The target is elongation factor Ts from Candidatus Desantisbacteria.

Target sequence: MNEGDAIKELRKSTGAPILDCRKVLKECGGDTEKARVILKEKGFAKAQRLESRSANQGTVASYIHHDGKAGALVEINCETDFVAKNEIFKALAKEITMQIVACSPLCVARENVSPDAVAKIPENEREDFYKTSCLLEQPSIRDGAVTIRDLIKEAMSKLGENIVVKRFIRYKVGE

Starting antibody Fv, numbered sequentially along each chain: VH: EVQLVESGGGLVQPKGSLKLSCAASGFTFSSYSMNWVRQAPGKGLEWVARIHLKSTDYVTYYADSVKDRFTISRDDSQSMLYLQMNNLKTEDTAMYYCVRSRIQYWGQGTSVTVSS VL: DIQMTQSPASLSASVGETVTITCRASGNIFDLLAWFQQKQGKSPQLLVYNADFLADGVPSRFSGSGSGTQYSLKINSLQPEDFGSYYCQHDFNNLRTFGGGTKLEIK

Predicted complex (target, then binder):
Amino acid sequence: MNEGDAIKELRKSTGAPILDCRKVLKECGGDTEKARVILKEKGFAKAQRLESRSANQGTVASYIHHDGKAGALVEINCETDFVAKNEIFKALAKEITMQIVACSPLCVARENVSPDAVAKIPENEREDFYKTSCLLEQPSIRDGAVTIRDLIKEAMSKLGENIVVKRFIRYKVGE
Amino acid sequence: EVQLVESGGGLVQPKGSLKLSCAASGFTFSSYSMNWVRQAPGKGLEWVARIHLKSTDYVTYYADSVKDRFTISRDDSQSMLYLQMNNLKTEDTAMYYCVRSRIQYWGQGTSVTVSS
Amino acid sequence: DIQMTQSPASLSASVGETVTITCRASGNIFDLLAWFQQKQGKSPQLLVYNADFLADGVPSRFSGSGSGTQYSLKINSLQPEDFGSYYCQHDFNNLRTFGGGTKLEIK
């Protein structure tokens, strides 16, 4: 397979920019299958590099359950007002807010759990605790095999900016 | 541009088998959950099956009407989605669509007719 | 499994009218609901996702609303190109169940 045909195939199968396809294919010595794997992983690696960037724009999203008995407010940050107004970002913010109401996380991330609280949990049960109690670790109510962290990373890859759930508050009548 | 092209439909006898294919391009196929949806002639839409990502060990879900007869699979290296249909029944006659989850995009469909 | 009850099954309306199609879920789906338009002989097209988010390229005369178990699609100022079939679909808890559909005919 010549380089032009290989690049065309990689672009079709991965959606990556032509320059990335060419660079990775060259790094793989023309191995199209190896290059395809690397290019698909670059989307997640891009999100990982974005995570270190400051994010001071964003939105406050809300969701009130239809019976009026539960609700949440969530501050979700991004880098620019352009992304804050983007429909992908707004849809993500709403979905995270609905997740919080449905699944009652205690905090955003596992590092928000105090060492004293973790120490009280048997070591072999700690992962289950994080997956239930930490928003970013929770399985999505839409797709139980995808975590909220995964949804954020996907949005970051598409929007090209860091996205952070800063904080949330959840109320339920009688709690 | 996103493209989903189904193929492999045709005429098959009851209790026969058929394998549908869907070639995907214009997006990172391995990053999307994929579905088959069908529509019997003159009828509504029926979701058939979904397959998730490699990160979930390709977990699958099926409608009750096709469970244990149909198998959804994917080949991320070739950007291909498949539907293996076994023990076909006349009520499986439909247009079969390949559908990308979130932000949804639909192929044009491939026709399956199960008739003796 | 959550069932979707869509109504009406058919609807006739004139150009310029406003119509509303409803979809009821048998349990809470947390706004994880989409609306699709299917013109005769064509593949379905996404109109609305997450109950009230309009898909790219969809005219603003379309709008989605609802929460919990009750959802609606509203079409303001109906146009000739709007006739066809409409479907709701939930995407809650790994499944992707469609409603029975609504056939919209223009008088």

All structures and binding effects here are predicted, not measured, and could be mistaken.

## Round 1

Introduced into the binder, light-chain N94->D gives a greatly improved predicted affinity. This CDR-L3 residue keeps its hydrogen bond to the target's G144 backbone, loses its backbone bond with R142 and brings a negative charge near D143, which alone looks unfavorable.

The gain may come from neighbors settling differently. Heavy-chain R102 forms a salt bridge with target D143, heavy-chain H52 trades its hydrogen bond to D143 for packing on G144, and heavy-chain L53 meets A145. The variant becomes the template, the best design so far and the base for further edits.

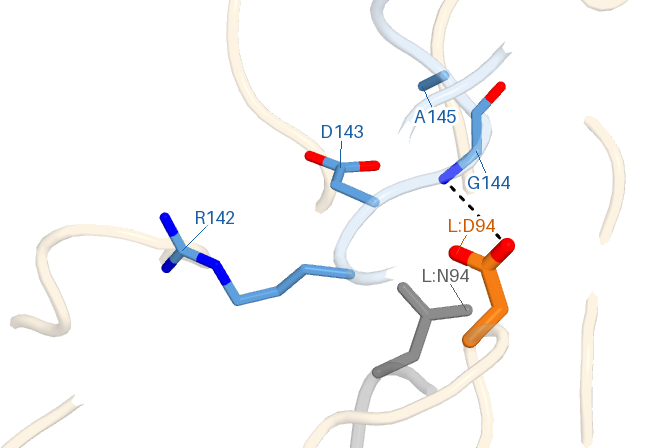
Light-chain N94->D beside target R142, D143 and G144, with the old side chain gray, the new one orange and target residues blue. In every panel, a dashed line is a polar contact in that particular model; some don't hold up in repeat predictions, and the text doesn't count them.

## Round 2

Applied to the template, heavy-chain F27->W/Y32->A/S101->Q is predicted to be highly detrimental to binding. In CDR-H1, F27 has no stable contact and Y32 only grazes target E154, while S101 in CDR-H3 brushes target D143. The variant cannot be placed reliably on the target, and such faint contacts do not explain why. The template stays.

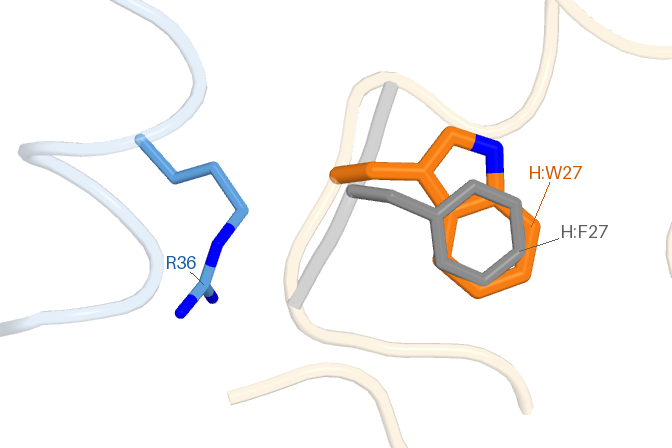
Heavy-chain F27->W near target R36, overlaid on the template's pose.

## Round 3

In the light-chain F53->L variant, predicted recognition of the target is poorer than in the template. The CDR-L2 phenylalanine lies against target K90, A91 and K94, whereas leucine finds no lasting contact. Light-chain Y49 also leaves target A91, and heavy-chain R102 loses its bridge to D143. A broad ring probably covers alanine and the lysines' hydrocarbon stems better than a branched side chain does. F53 is retained.

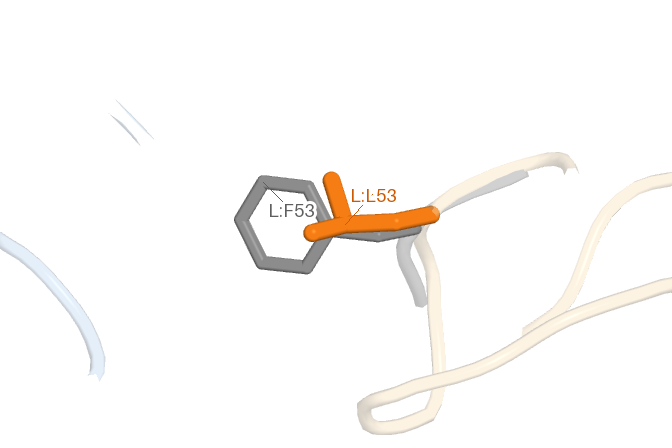
Light-chain F53->L, with the template overlaid on the new pose and no target residue near enough to draw.

## Round 4

After heavy-chain F27->W and light-chain F30->W/D56->Y, the binder is expected to hold the target far more loosely than the template does, and no dependable pose emerges. Of the replaced residues, only F30 in CDR-L1 has steady contacts, with target Y63, A102 and I141. Tryptophan may be too bulky there, though the other enlargements could also be responsible. The edits are dropped.

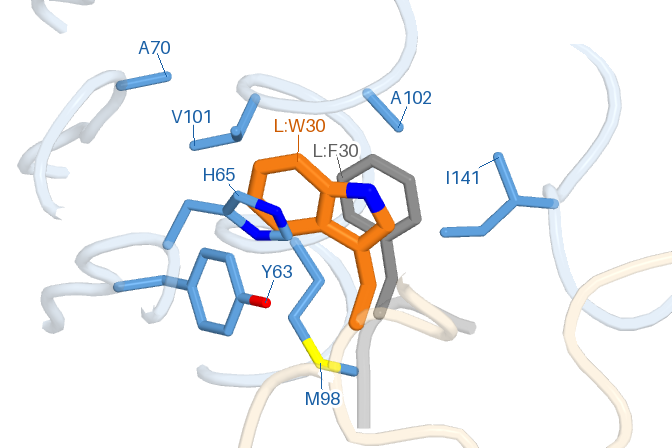
Light-chain F30->W among target Y63, H65, A102 and I141, overlaid on the template's pose.

## Round 5

Following light-chain D31->W/D91->P/F92->Y, the target is predicted to be bound much worse than by the template. D31 in CDR-L1 forms a salt bridge with target K94 and touches Y63 and M98. In CDR-L3, D91 rests on target R142 and F92 on I141.

The variant has no trustworthy pose. Removing acids from beside basic target residues is a plausible cause, as is proline straining the loop. The template is unchanged.

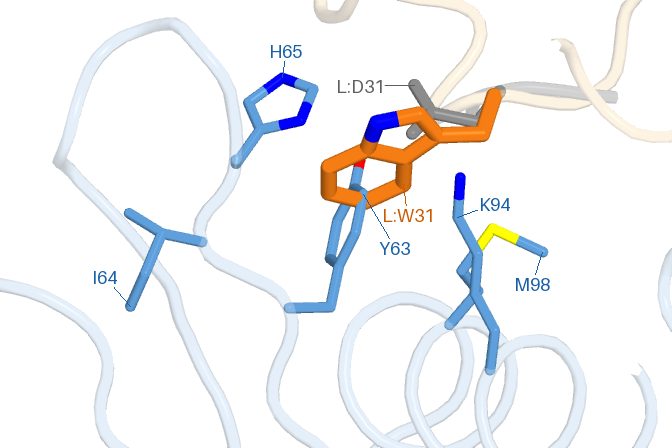
Light-chain D31->W near target Y63, K94 and M98, overlaid on the template's pose.

## Round 6

Introducing heavy-chain S101->T and light-chain L32->G/F92->L improves the predicted affinity. T101 brushes target D143 as serine did, and L92 preserves the packing on I141. In CDR-L1, G32 gives up leucine's packing on target I141 and R142, leaving only a faint touch of R142.

Light-chain F30 moves off target Y63, gaining M98 and a backbone hydrogen bond to R142, while light-chain Y49 loses A91. Smaller side chains may let CDR-L1 seat more closely, but no edit can be credited alone. All three enter the template.

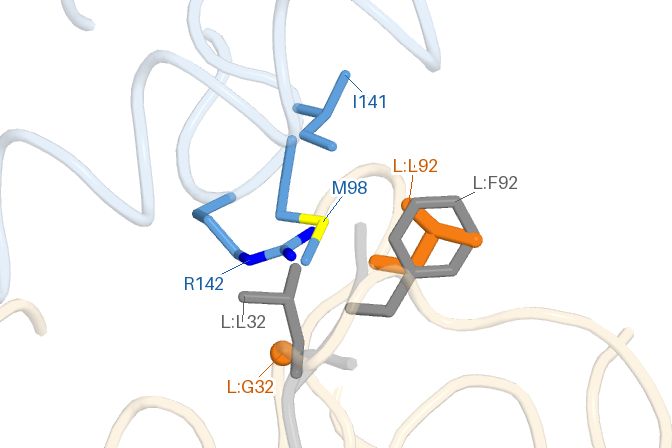
Light-chain L32->G/F92->L beside target M98, I141 and R142.

## Round 7

Light-chain D31->P/F53->A/D56->P is predicted to be severely detrimental to binding, and leaves no credible pose. It removes D31's salt bridge with target K94 and the F53 ring spanning E87, K90, A91 and K94. D56 has no regular contact. Losing both grips on this target helix could explain the result, though the prolines may also distort the loops. None is kept.

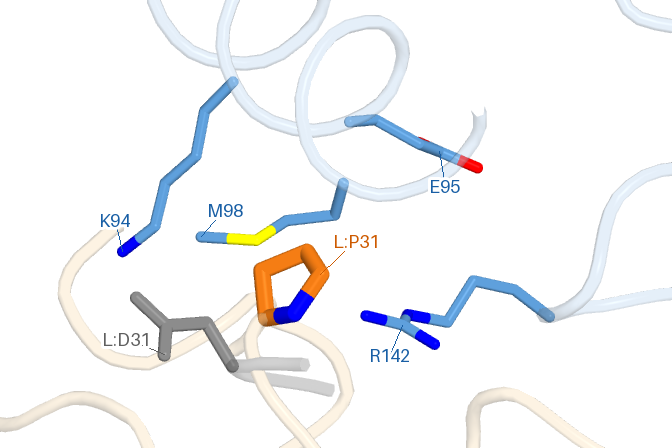
Light-chain D31->P near target K94, E95 and M98, overlaid on the template's pose.

## Round 8

In the light-chain F53->M variant, modelled recognition falls below that of the template. Methionine keeps none of the ring's packing on target E87, K90, A91 and K94, and a new backbone hydrogen bond from heavy-chain E1 to target E9 does not appear to compensate. Together with the leucine result, this suggests that the site needs a flat, rigid shape as well as hydrophobicity. F53 stays.

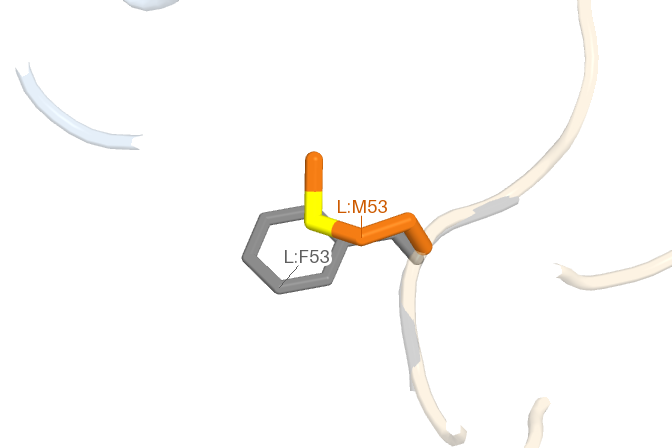
Light-chain F53->M, with the template overlaid on the new pose and no target residue within drawing range.

## Round 9

After heavy-chain T56->L and light-chain F30->M/R96->Q, the binder is predicted to grip much more loosely than the template, with no reliable placement. T56 in CDR-H2 touches target A145, and R96 in CDR-L3 hydrogen-bonds to the R142 backbone. F30 packs against target M98, V101, A102 and I141. Flexible methionine may fill that hydrophobic patch poorly, but its effect cannot be separated from the others. The template stands.

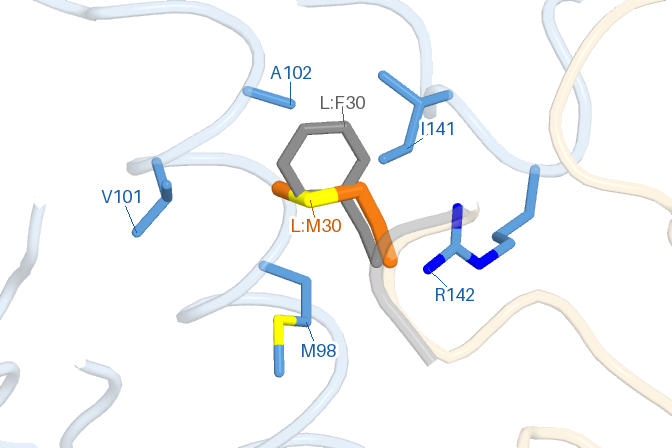
Light-chain F30->M among target M98, V101, A102 and I141, overlaid on the template's pose.

## Round 10

Following heavy-chain R50->A and light-chain D91->G/R96->I, computed binding is far worse than the template's, and the pose is uncertain. R50 in CDR-H2 forms a salt bridge with target D143, D91 forms one with R142, and R96 bonds to the R142 backbone. None of the new side chains can do these jobs, so the loss probably reflects stripping this charged target loop of partners. The edits are discarded.

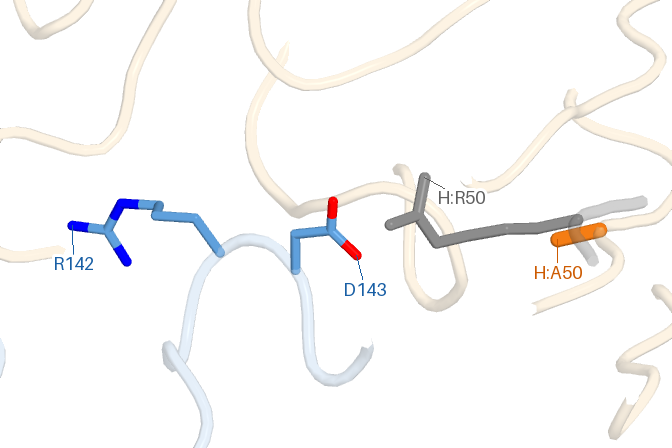
Heavy-chain R50->A beside target R142 and D143, overlaid on the template's pose.

## Round 11

Introduced into the template, light-chain N93->K leaves the predicted affinity essentially conserved. Both residues make the same backbone-to-backbone hydrogen bond from CDR-L3 to target I141. That bond needs no particular side chain, which likely explains the tolerance. The template keeps N93.

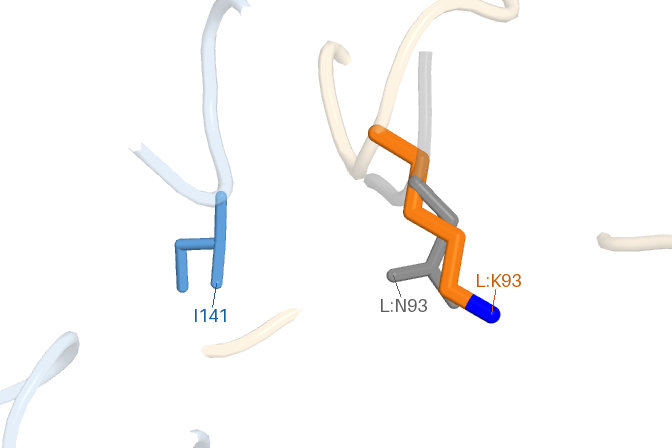
Light-chain N93->K next to target I141.

## Round 12

Applied to the template, light-chain D31->E is predicted to be roughly neutral for binding. The longer acid keeps the salt bridge with target K94 and the packing on K94 and M98, suggesting that charge matters more than exact length. Heavy-chain S25, T28 and S30 pick up contacts with target K12, T14 and K40, respectively, without a clear benefit. D31 remains.

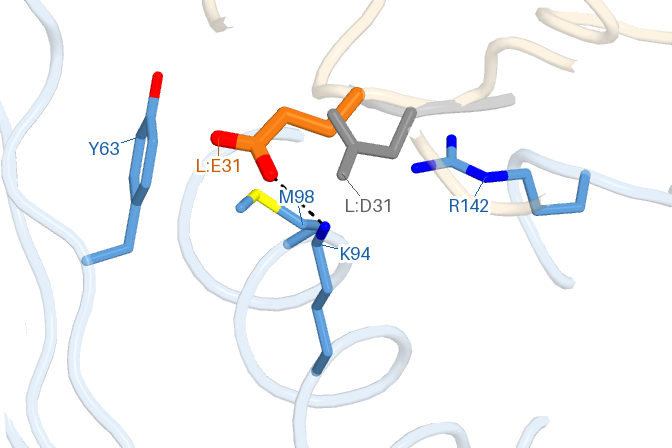
Light-chain D31->E near target Y63, K94 and M98.

## Round 13

With heavy-chain T56->S and light-chain N28->S/R96->W, predicted recognition improves over the template. S56 still packs on target A145. In CDR-L1, N28 packs on and hydrogen-bonds to target H65, whereas S28 hydrogen-bonds to both H65 and H66. W96 makes no stable target contact, so arginine's bond to the R142 backbone is dispensable in this combination.

Heavy-chain S25 now packs on target K12, and heavy-chain G26 and T28 pair their backbones with K12 and T14. The added hydrogen bonds may account for the gain, though no edit is isolated. All three are carried forward.

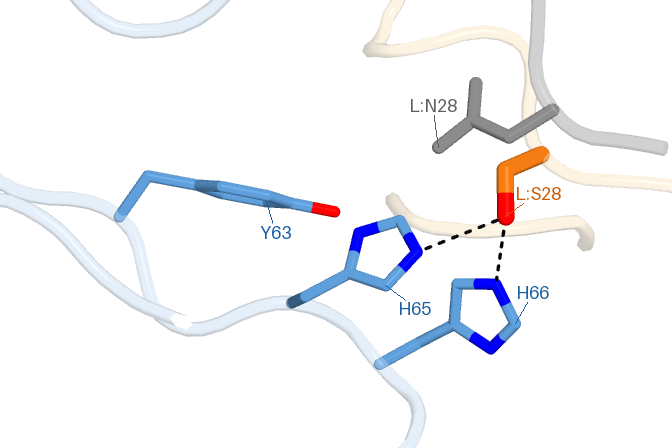
Light-chain N28->S beside target Y63, H65 and H66.

## Round 14

After heavy-chain F27->Y/S30->N and light-chain N93->I, the binder is expected to hold the target more loosely than the template does. Y27 skims target K12 through G15 just as phenylalanine did. N30 packs on target K40, which serine only grazed, and I93 adds packing on I141 while keeping its backbone bond.

However, light-chain F30 loses target I141, and heavy-chain framework S77 loses its backbone hydrogen bond to R36. The new packing may come at the expense of more useful contacts. The edits are not adopted.

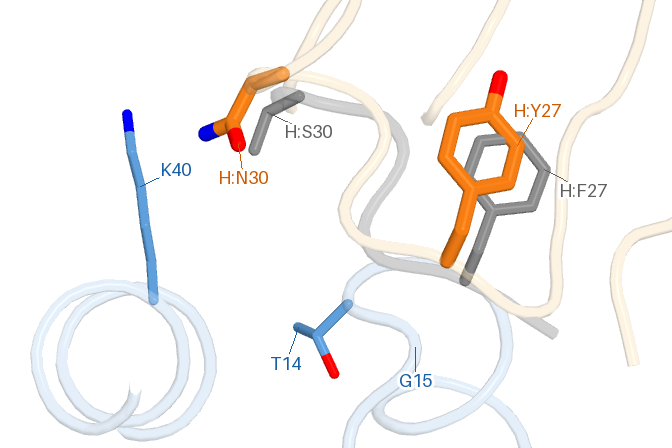
Heavy-chain F27->Y/S30->N near target T14, G15 and K40.

## What the predictions favor

The best design is the round 13 template, predicted to bind far better than the start, with a confidently modelled interface. It carries heavy-chain T56->S/S101->T and light-chain N28->S/L32->G/F92->L/N94->D/R96->W.

Final sequence: VH: EVQLVESGGGLVQPKGSLKLSCAASGFTFSSYSMNWVRQAPGKGLEWVARIHLKSSDYVTYYADSVKDRFTISRDDSQSMLYLQMNNLKTEDTAMYYCVRTRIQYWGQGTSVTVSS VL: DIQMTQSPASLSASVGETVTITCRASGSIFDGLAWFQQKQGKSPQLLVYNADFLADGVPSRFSGSGSGTQYSLKINSLQPEDFGSYYCQHDLNDLWTFGGGTKLEIK

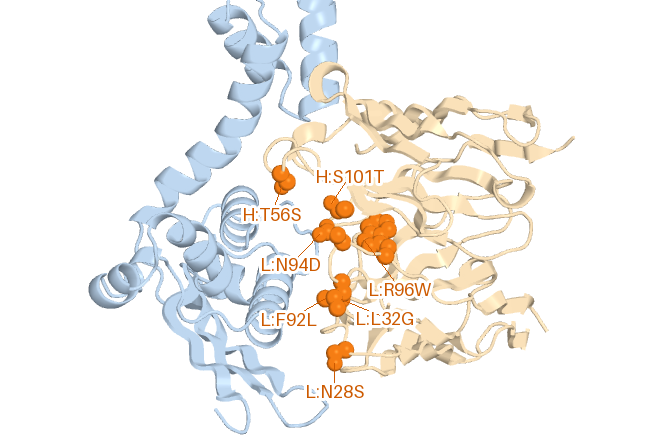
The final complex, with the target pale blue, the binder pale orange and side chains that differ from the start as orange spheres.

The predictions favor surrounding the target's I141–V146 loop with complementary groups. Target R142 pairs with an acid at light-chain 91. Target D143 takes arginines at heavy-chain 50 and 102, the latter also bridging to E154, and hydroxyls at heavy-chain 33 and 101. Aspartate is preferred to asparagine at light-chain 94, despite the nearby like charge.

On the target's helical face, the models favor phenylalanine at light-chain 30, against M98, A102 and I141, and at light-chain 53, across E87 to K94. Either acid at light-chain 31 suits target K94. Smaller residues at light-chain 28, 32 and 92 belong to improved combinations, with S28 reaching target H65 and H66. At the edge, CDR-H1 holds target K12 and T14 largely through its backbone.

The clearest change to avoid is replacing light-chain F53 with an aliphatic residue. Combinations that replace light-chain F30, enlarge heavy-chain F27, introduce prolines or remove the charged partners of target K94, R142 and D143 are also disfavored, though their individual effects remain unresolved.